Side-chain changes in a minibinder against a betaproteobacterial thioesterase

The starting design is a 75-residue minibinder that rests two helices against a thioesterase from Betaproteobacteria. All structures and binding effects described here are predicted by computation, and none is an experimental finding.

Target sequence: MPWDYPQAYTMPLQPQAQDIDGLQHTNNAVYVRWCEAIGWSHSEALGLALADYHRLDRAMAIRSATYDYLLATRLGEPLTLATWLTASDGKMTMERRFQLIRNSDQATVLRGRWELVCVDISAGRPRRLPPEFSAIYLQAVVG

Starting design: SLLLIMRIIKQYEGILSTIKKIQEKIDEYKAVEKSNDKKREEKLKKIKDEIMQLINSLKYRIKVYTELIIKYLKS

Structure prediction before any mutation:
Amino acid sequence: MPWDYPQAYTMPLQPQAQDIDGLQHTNNAVYVRWCEAIGWSHSEALGLALADYHRLDRAMAIRSATYDYLLATRLGEPLTLATWLTASDGKMTMERRFQLIRNSDQATVLRGRWELVCVDISAGRPRRLPPEFSAIYLQAVVG
Amino acid sequence: SLLLIMRIIKQYEGILSTIKKIQEKIDEYKAVEKSNDKKREEKLKKIKDEIMQLINSLKYRIKVYTELIIKYLKS
Repeated sequence: MPWDYPQAYTMPLQPQAQDIDGLQHTNNAVYVRWCEAIGWSHSEALGLALADYHRLDRAMAIRSATYDYLLATRLGEPLTLATWLTASDGKMTMERRFQLIRNSDQATVLRGRWELVCVDISAGRPRRLPPEFSAIYLQAVVG
Repeated sequence: SLLLIMRIIKQYEGILSTIKKIQEKIDEYKAVEKSNDKKREEKLKKIKDEIMQLINSLKYRIKVYTELIIKYLKS
């Protein structure tokens, strides 16, 4: 599998009828929703779910996101989405990356990158990673 | 440490919860398989994809769980 990084966390996907725009291709916003879904699924598998964020009053907020739309996809095409945590300053920030592969030819159809910052949920202010975030997320950084 | 033990227990509970979700989806698959639903094949394919995602998550959770136990034994 031609993943950019080792230890991919993966999700099988395919475009549904509601995902298709008037050009008969997957709407660009759909890819963003898929990236958000796998991001939460990966975090849950690592041991931090939405309930933990609320308990700790901490979240990893997207400060910036970049998506490279390399190839269009069509209704019913089998795809595989992968995500990784690829960097952190160990204190407040993390980088998450995404790669979407078309199963038929293993071509990369999209790459994504998030810059994440730890914030408190109550005020939305930048905060240091709580010990539980550090213990769980930092050991998961690849590279 | 106590924090590391709590993480091990939480991961174990997540593994059990994921196995339960897989079982529930298998039951759903069987029910749809026996139905006369107009969209039967579409639904079966969607449920199968959901099961595969849960299996991928389970494998990942087991890996994390194993790594935590090894870390605990070395501490």

On the binder's first helix, R7, K10 and Q11 hydrogen bond to the target backbone at A135, G47 and A45, respectively. On its second helix, K45, D49, Q53 and N56 follow the target strand and loop from T10 to Q14. Farther along, binder Y60 lies between that strand and the target helix bearing H42, A45 and L46, while binder R61 leans on the same helix. This design is the first running best, and each round changes whichever binder is the running best at the time.

Round 1. Binder K10 forms salt bridges with target D52 and E132, and binder Q53 rests on target M11 and P12 while hydrogen bonding to S41. How does K10R/Q53F fare?

Result: The variant is far inferior by the score and cannot be placed on the target with confidence. Arginine keeps the charge, whereas phenylalanine trades a polar amide for a bulky ring. That makes Q53F the more natural suspect, but the round does not separate the two changes.

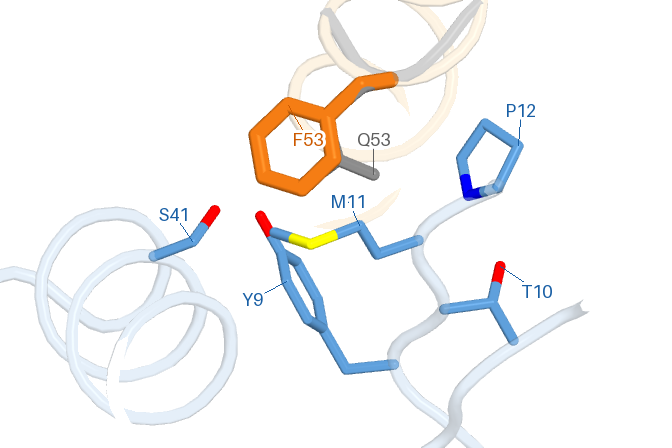
Q53F is laid onto the earlier pose near target M11, P12 and S41, with the old side chain in gray, the new one in orange and target residues in blue. Here and below, any dashes link polar atoms that lie close in one sampled model; a bond that most other predictions lack is treated as absent in the text.

Round 2. Binder R61 lies against target A45 and hydrogen bonds to the backbone of E44. What does R61N do?

Result: By the score it is far inferior, and no reliable pose emerges. Asparagine is short and neutral, so it probably lacks the reach or the charge that suits arginine to a site beside the target's acidic E44.

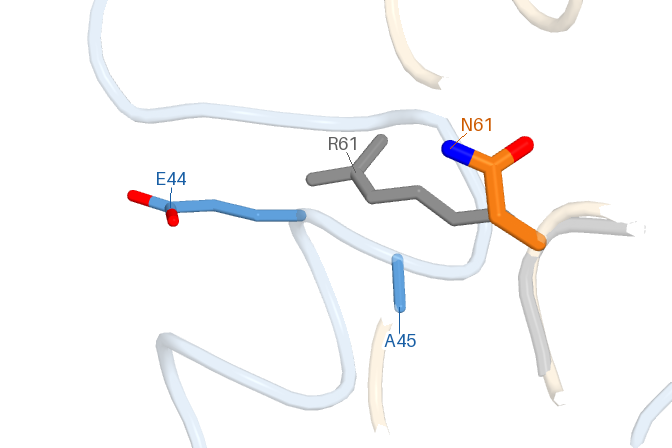
R61N is overlaid on the earlier pose beside target E44 and A45.

Round 3. Binder K45 touches target Q14 and hydrogen bonds to it, while its neighbor K46 makes no lasting contact with the target. How does K45T/K46S compare?

Result: This pair is superior by the score and becomes the running best. Binder T45 only grazes target Q14, and S46 stays clear of the interface, so the contacts do not explain the gain. Neither change can be credited alone.

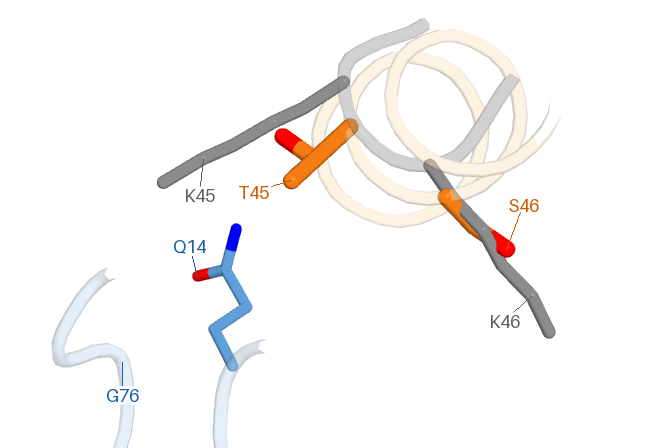
K45T/K46S is shown with target Q14 and G76.

Round 4. Binder S57, on the second helix, makes faint contact with target Y9 and A45. What follows from S57W?

Result: Tryptophan is far inferior by the score, leaving the binder's placement uncertain. The position faces the meeting point of the target's strand and helix, where there is probably too little room for so large a ring.

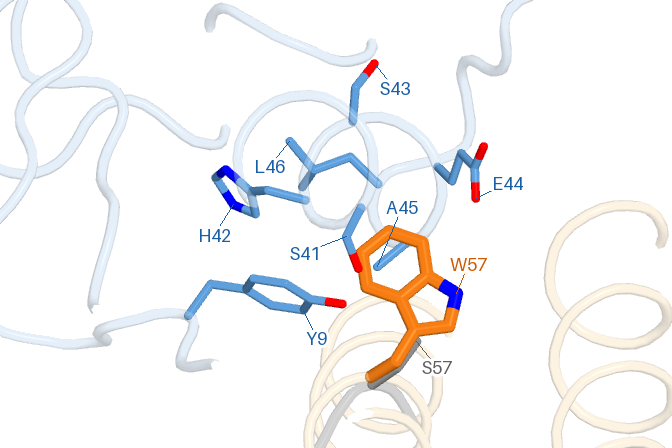
S57W is laid onto the earlier pose among target Y9, S41, H42 and A45.

Round 5. Binder D49 hydrogen bonds to target Q14, and binder N56 to target T10. What is the effect of D49Q/N56S?

Result: The variant is far superior by the score, and both changes are carried forward. Binder Q49 rests against target L13 and bonds to the backbone of Q14, while binder S56 bonds to both the side chain and the backbone of target T10. Binder Q53 shifts its hydrogen bond from target S41 to the backbone of P12, and binder R7 loses its packing against target A135. The new backbone bonds suggest a closer fit along the strand, though each change's share is unknown.

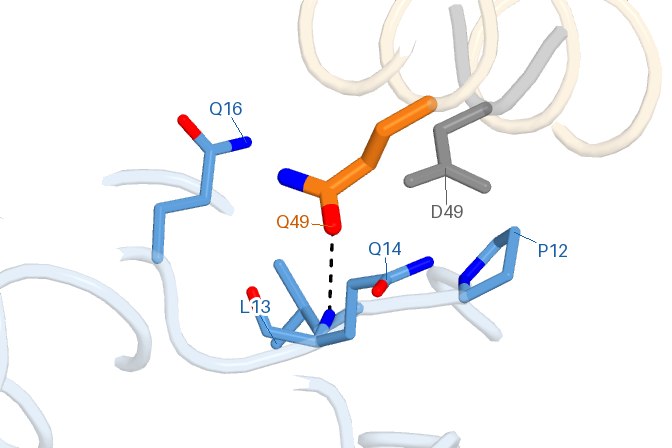
D49Q is shown beside target P12, L13, Q14 and Q16.

Round 6. In the running best, binder R61 leans on target A45. How does R61V perform?

Result: It is far inferior by the score, with no dependable pose. Valine might seem a good partner for alanine, but it is short, uncharged and less suited to a helix. As with asparagine, the loss of arginine's length or charge is a plausible cause.

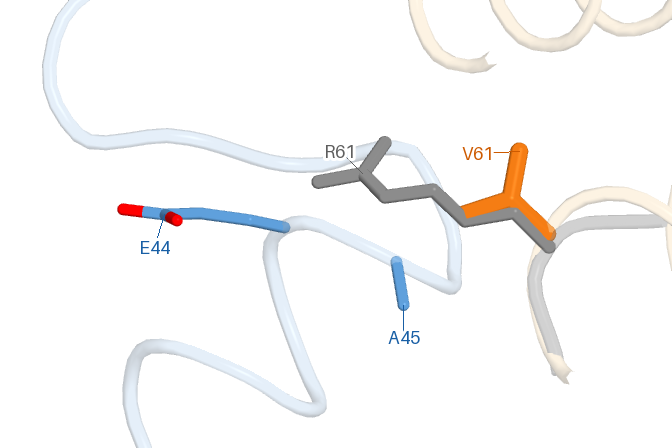
R61V is overlaid on the earlier pose next to target E44 and A45.

Round 7. Binder R7 hydrogen bonds to the backbone of target A135 and lies against I136. What happens with R7E?

Result: The change is inferior by the score. Binder E7 only brushes those two target residues. Glutamate is shorter than arginine and cannot donate a hydrogen bond to a backbone carbonyl, which likely accounts for the loss.

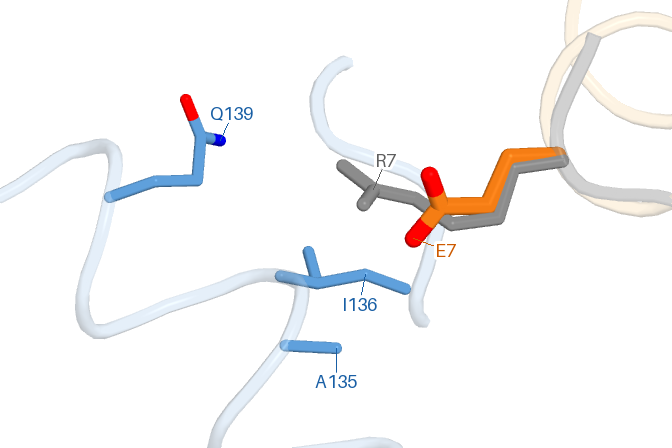
R7E is shown with target A135, I136 and Q139.

Round 8. Binder R7 still meets target A135 and I136, and binder V64, on the second helix, lightly touches target A45 and L46. Where does R7E/V64A stand?

Result: Far inferior by the score, this variant has no trustworthy placement. R7E alone costs less, so V64 may give useful nonpolar cover despite its light contact. Its effect with R7 intact is untested.

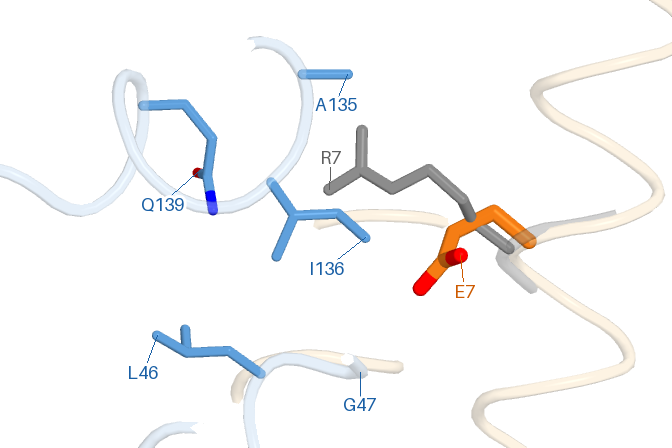
R7E is laid onto the earlier pose near target L46, G47, A135 and I136.

Round 9. Binder M52 skims target P12, while binder Q53 rests on target M11 and P12 and bonds to the latter's backbone. What does M52W/Q53F bring?

Result: The aromatic pair is far inferior by the score. Binder W52 still hardly reaches target P12, and binder F53 lies against target M11 and S41 without the backbone bond. Both variants containing Q53F do poorly, suggesting that the amide matters, although neither isolates it.

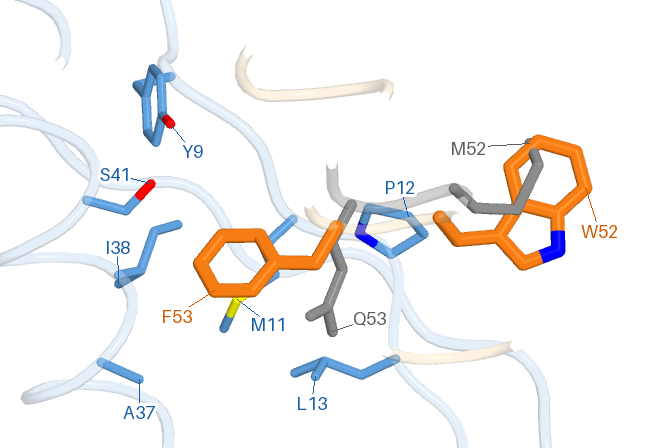
M52W/Q53F is shown with target M11, P12, L13 and S41.

Round 10. Binder E42 grazes target A17. Binder Y60 nestles among target Y9, H42, A45 and L46 and hydrogen bonds to H42. How does E42D/Y60N fare?

Result: By the score, it is far inferior. Binder D42 remains marginal, while N60 touches target Y9 and bonds to the backbone of T10 but no longer reaches the target helix. Other contacts rearrange: binder R61 gains a salt bridge with target E44, for example, while binder Q11 loses its bond to the backbone of target L46. Removal of the aromatic ring is the likelier cause of the drop.

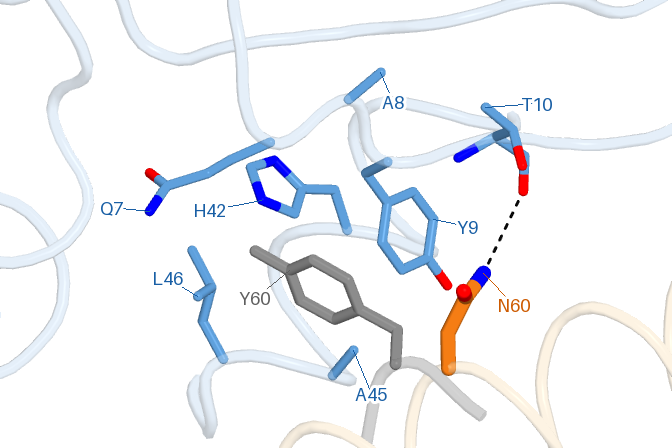
Y60N is shown among target Y9, T10, H42, A45 and L46.

Round 11. Binder Y60 offers that same site both a broad ring and a hydrogen bond to target H42. What is the outcome of Y60I?

Result: Isoleucine is far inferior by the score. It keeps contact with target Y9, A45 and L46 but loses H42, and binder Q49 and Q53 lose their bonds to the target backbone. Nonpolar character alone seems insufficient, and tyrosine may help seat the whole second helix.

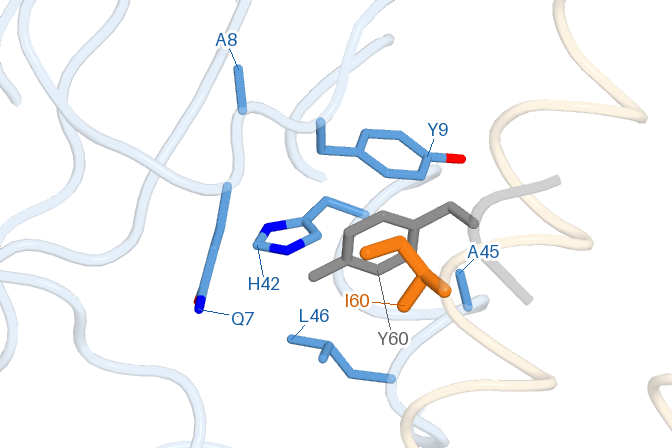
Y60I is shown with target Y9, H42, A45 and L46.

Round 12. Binder Q11 hydrogen bonds to the backbone of target A45 and L46. How does Q11E compare?

Result: The variant is far inferior by the score. The binder adopts a different pose, in which its E11 touches and hydrogen bonds to target Y5. Glutamate has nearly the shape of glutamine but adds a negative charge and lacks the amide donor, probably making it a poor partner for the original stretch of backbone.

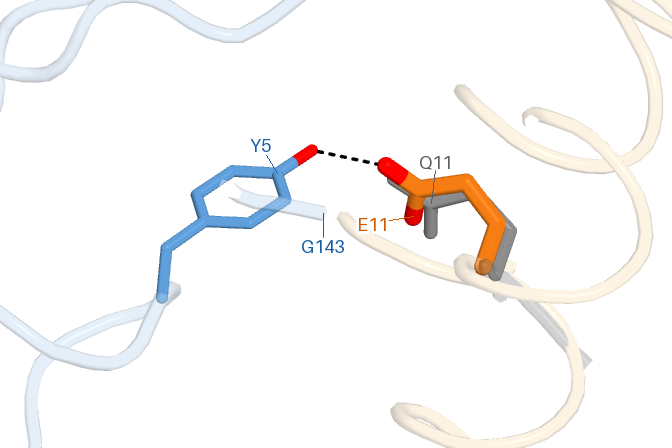
Q11E is shown near target Y5 and G143, with the old binder laid onto the new pose.

Round 13. Binder Q49 lies against target L13 and bonds to the backbone of Q14. What does Q49I do?

Result: Superior by the score, it becomes the running best. Binder I49 settles against target Q14, and binder M52 now makes firm contact with target P12. Better packing at this end of the strand apparently outweighs the lost hydrogen bond.

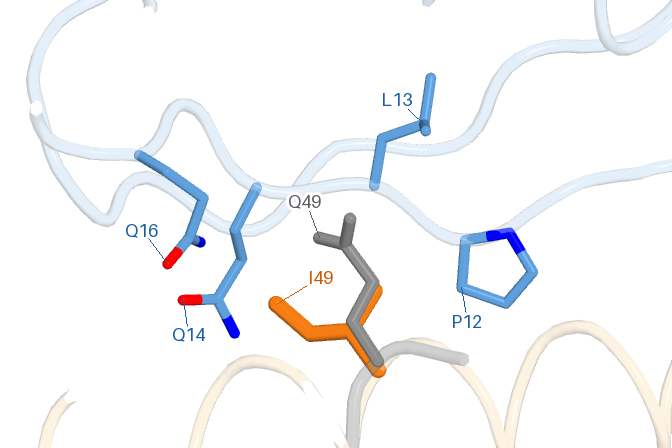
Q49I is shown beside target P12, L13, Q14 and Q16.

Round 14. In the running best, binder E42 brushes target Q18, and binder S57 hydrogen bonds to target Y9. What follows from E42D/S57N?

Result: The two designs are about level by the score, so the running best stays. Binder D42 has no persistent contact, while N57 bonds to target Y9 and S41. Position 57 seems to accept a modest polar side chain, though the added bond brings no evident gain in this pair. The result also supports Y60N as the main cost in round 10.

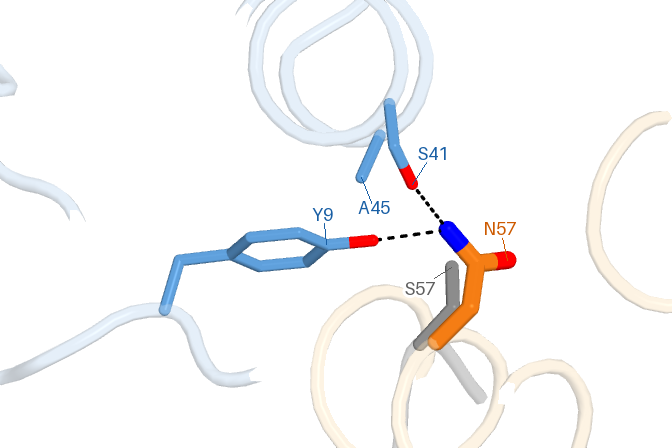
S57N is shown with target Y9, S41 and A45.

Round 15. Binder K10 bonds to the backbone of target G47 and forms a salt bridge with D52, while also sitting near the target's positive R55. How does K10E perform?

Result: Reversing the charge is inferior by the score. Binder E10 holds no stable contact with the target. The pairing with target D52 and the backbone bond are probably worth more than relief from repulsion by R55.

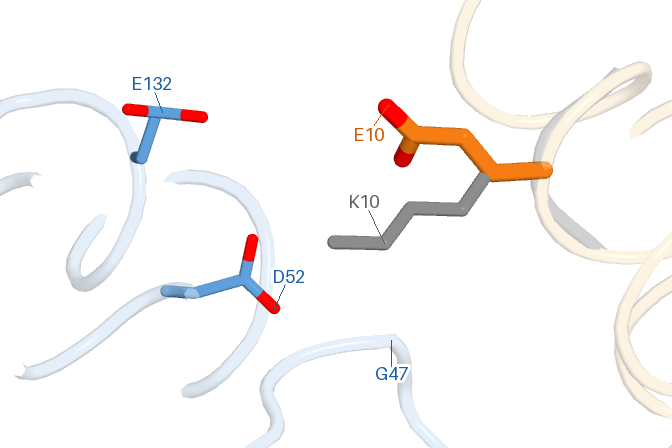
K10E is shown with target G47, D52 and E132.

Round 16. Binder M52 rests on target P12. What is the effect of M52R?

Result: The score is essentially unchanged, and methionine is retained. Binder R52 also rests on target P12, presumably because the nonpolar stem of arginine can cover the proline ring much as methionine does.

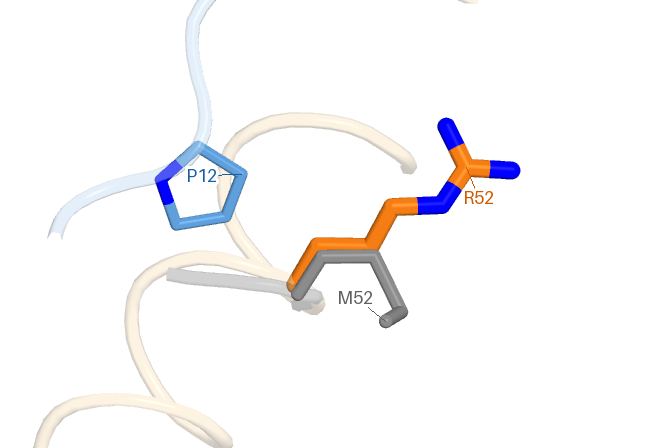
M52R is shown against target P12.

Round 17. Binder Y60 engages target Y9, H42, A45 and L46, and binder R61 adjoins target A45. Where does Y60I/R61M stand?

Result: This combination is far inferior by the score and yields no convincing pose. Y60I is already very costly alone in round 11, so the result cannot show whether methionine could stand in for arginine.

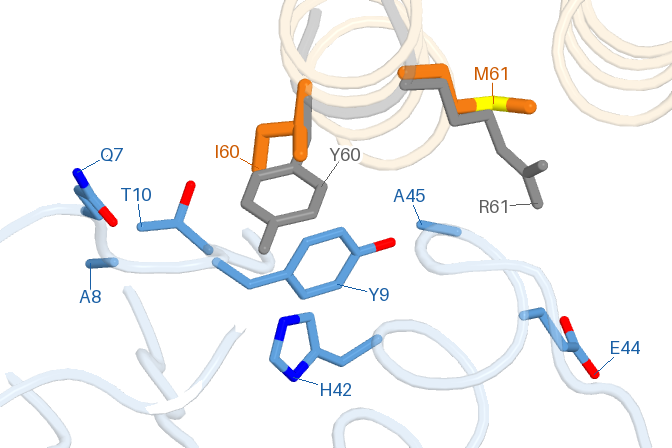
Y60I/R61M is overlaid on the earlier pose near target Y9, H42, E44 and A45.

Round 18. Binder I49 sits against target Q14, and binder R61 against target A45. What happens with I49H/R61V?

Result: By the score the pair is far inferior, and its position on the target is unresolved. R61V alone has a similar effect in round 6 and could explain this one, which leaves the effect of histidine unknown.

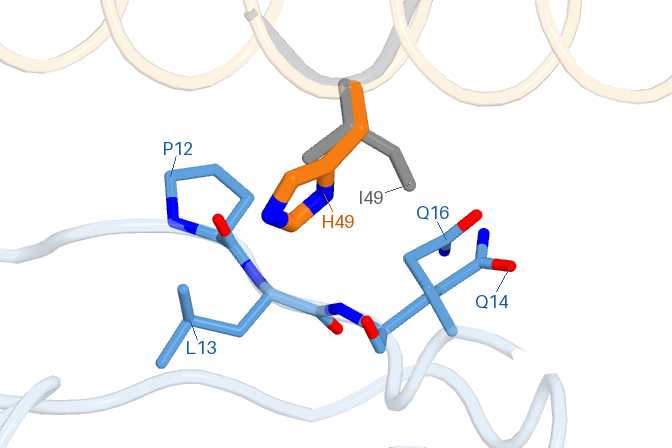
I49H is laid onto the earlier pose beside target P12, L13, Q14 and Q16.

The best design overall is the one from round 13. It carries K45T/K46S/D49I/N56S relative to the start, is far superior to it by the score, and has a confidently predicted interface.

Final design: SLLLIMRIIKQYEGILSTIKKIQEKIDEYKAVEKSNDKKREEKLTSIKIEIMQLISSLKYRIKVYTELIIKYLKS

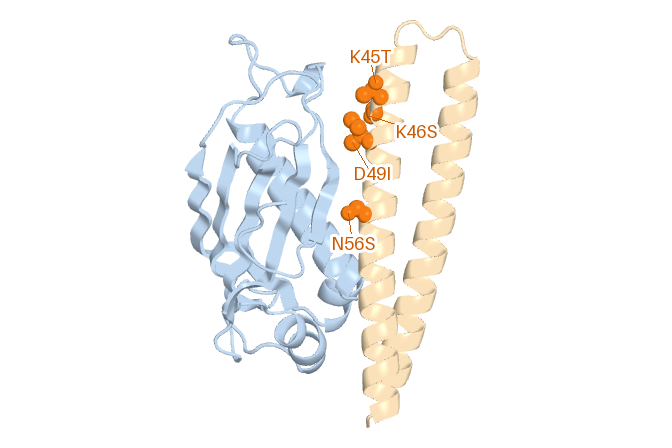
The whole final complex is shown with the target in pale blue, the binder in pale orange and the side chains that differ from the start as orange spheres.

Against this target, the predictions favor a binder centered on Y60, whose ring spans the target's strand and helix while its hydroxyl reaches H42, with the long, positive R61 beside it. On the first helix, they favor side chains that can donate hydrogen bonds to the target backbone: R7, a neutral Q11, and K10, which also pairs with target D52.

Along the target strand, the favored binder has isoleucine at 49 for packing, a long side chain such as methionine or arginine at 52, and probably glutamine at 53 and small polar residues at 56 and 57 for hydrogen bonding. Binder T45, S46 and S56 are supported only as parts of paired changes. The predictions argue against glutamate at binder positions 7, 10 and 11, tryptophan at 57, smaller replacements for Y60 or R61 and, less certainly, phenylalanine at 53.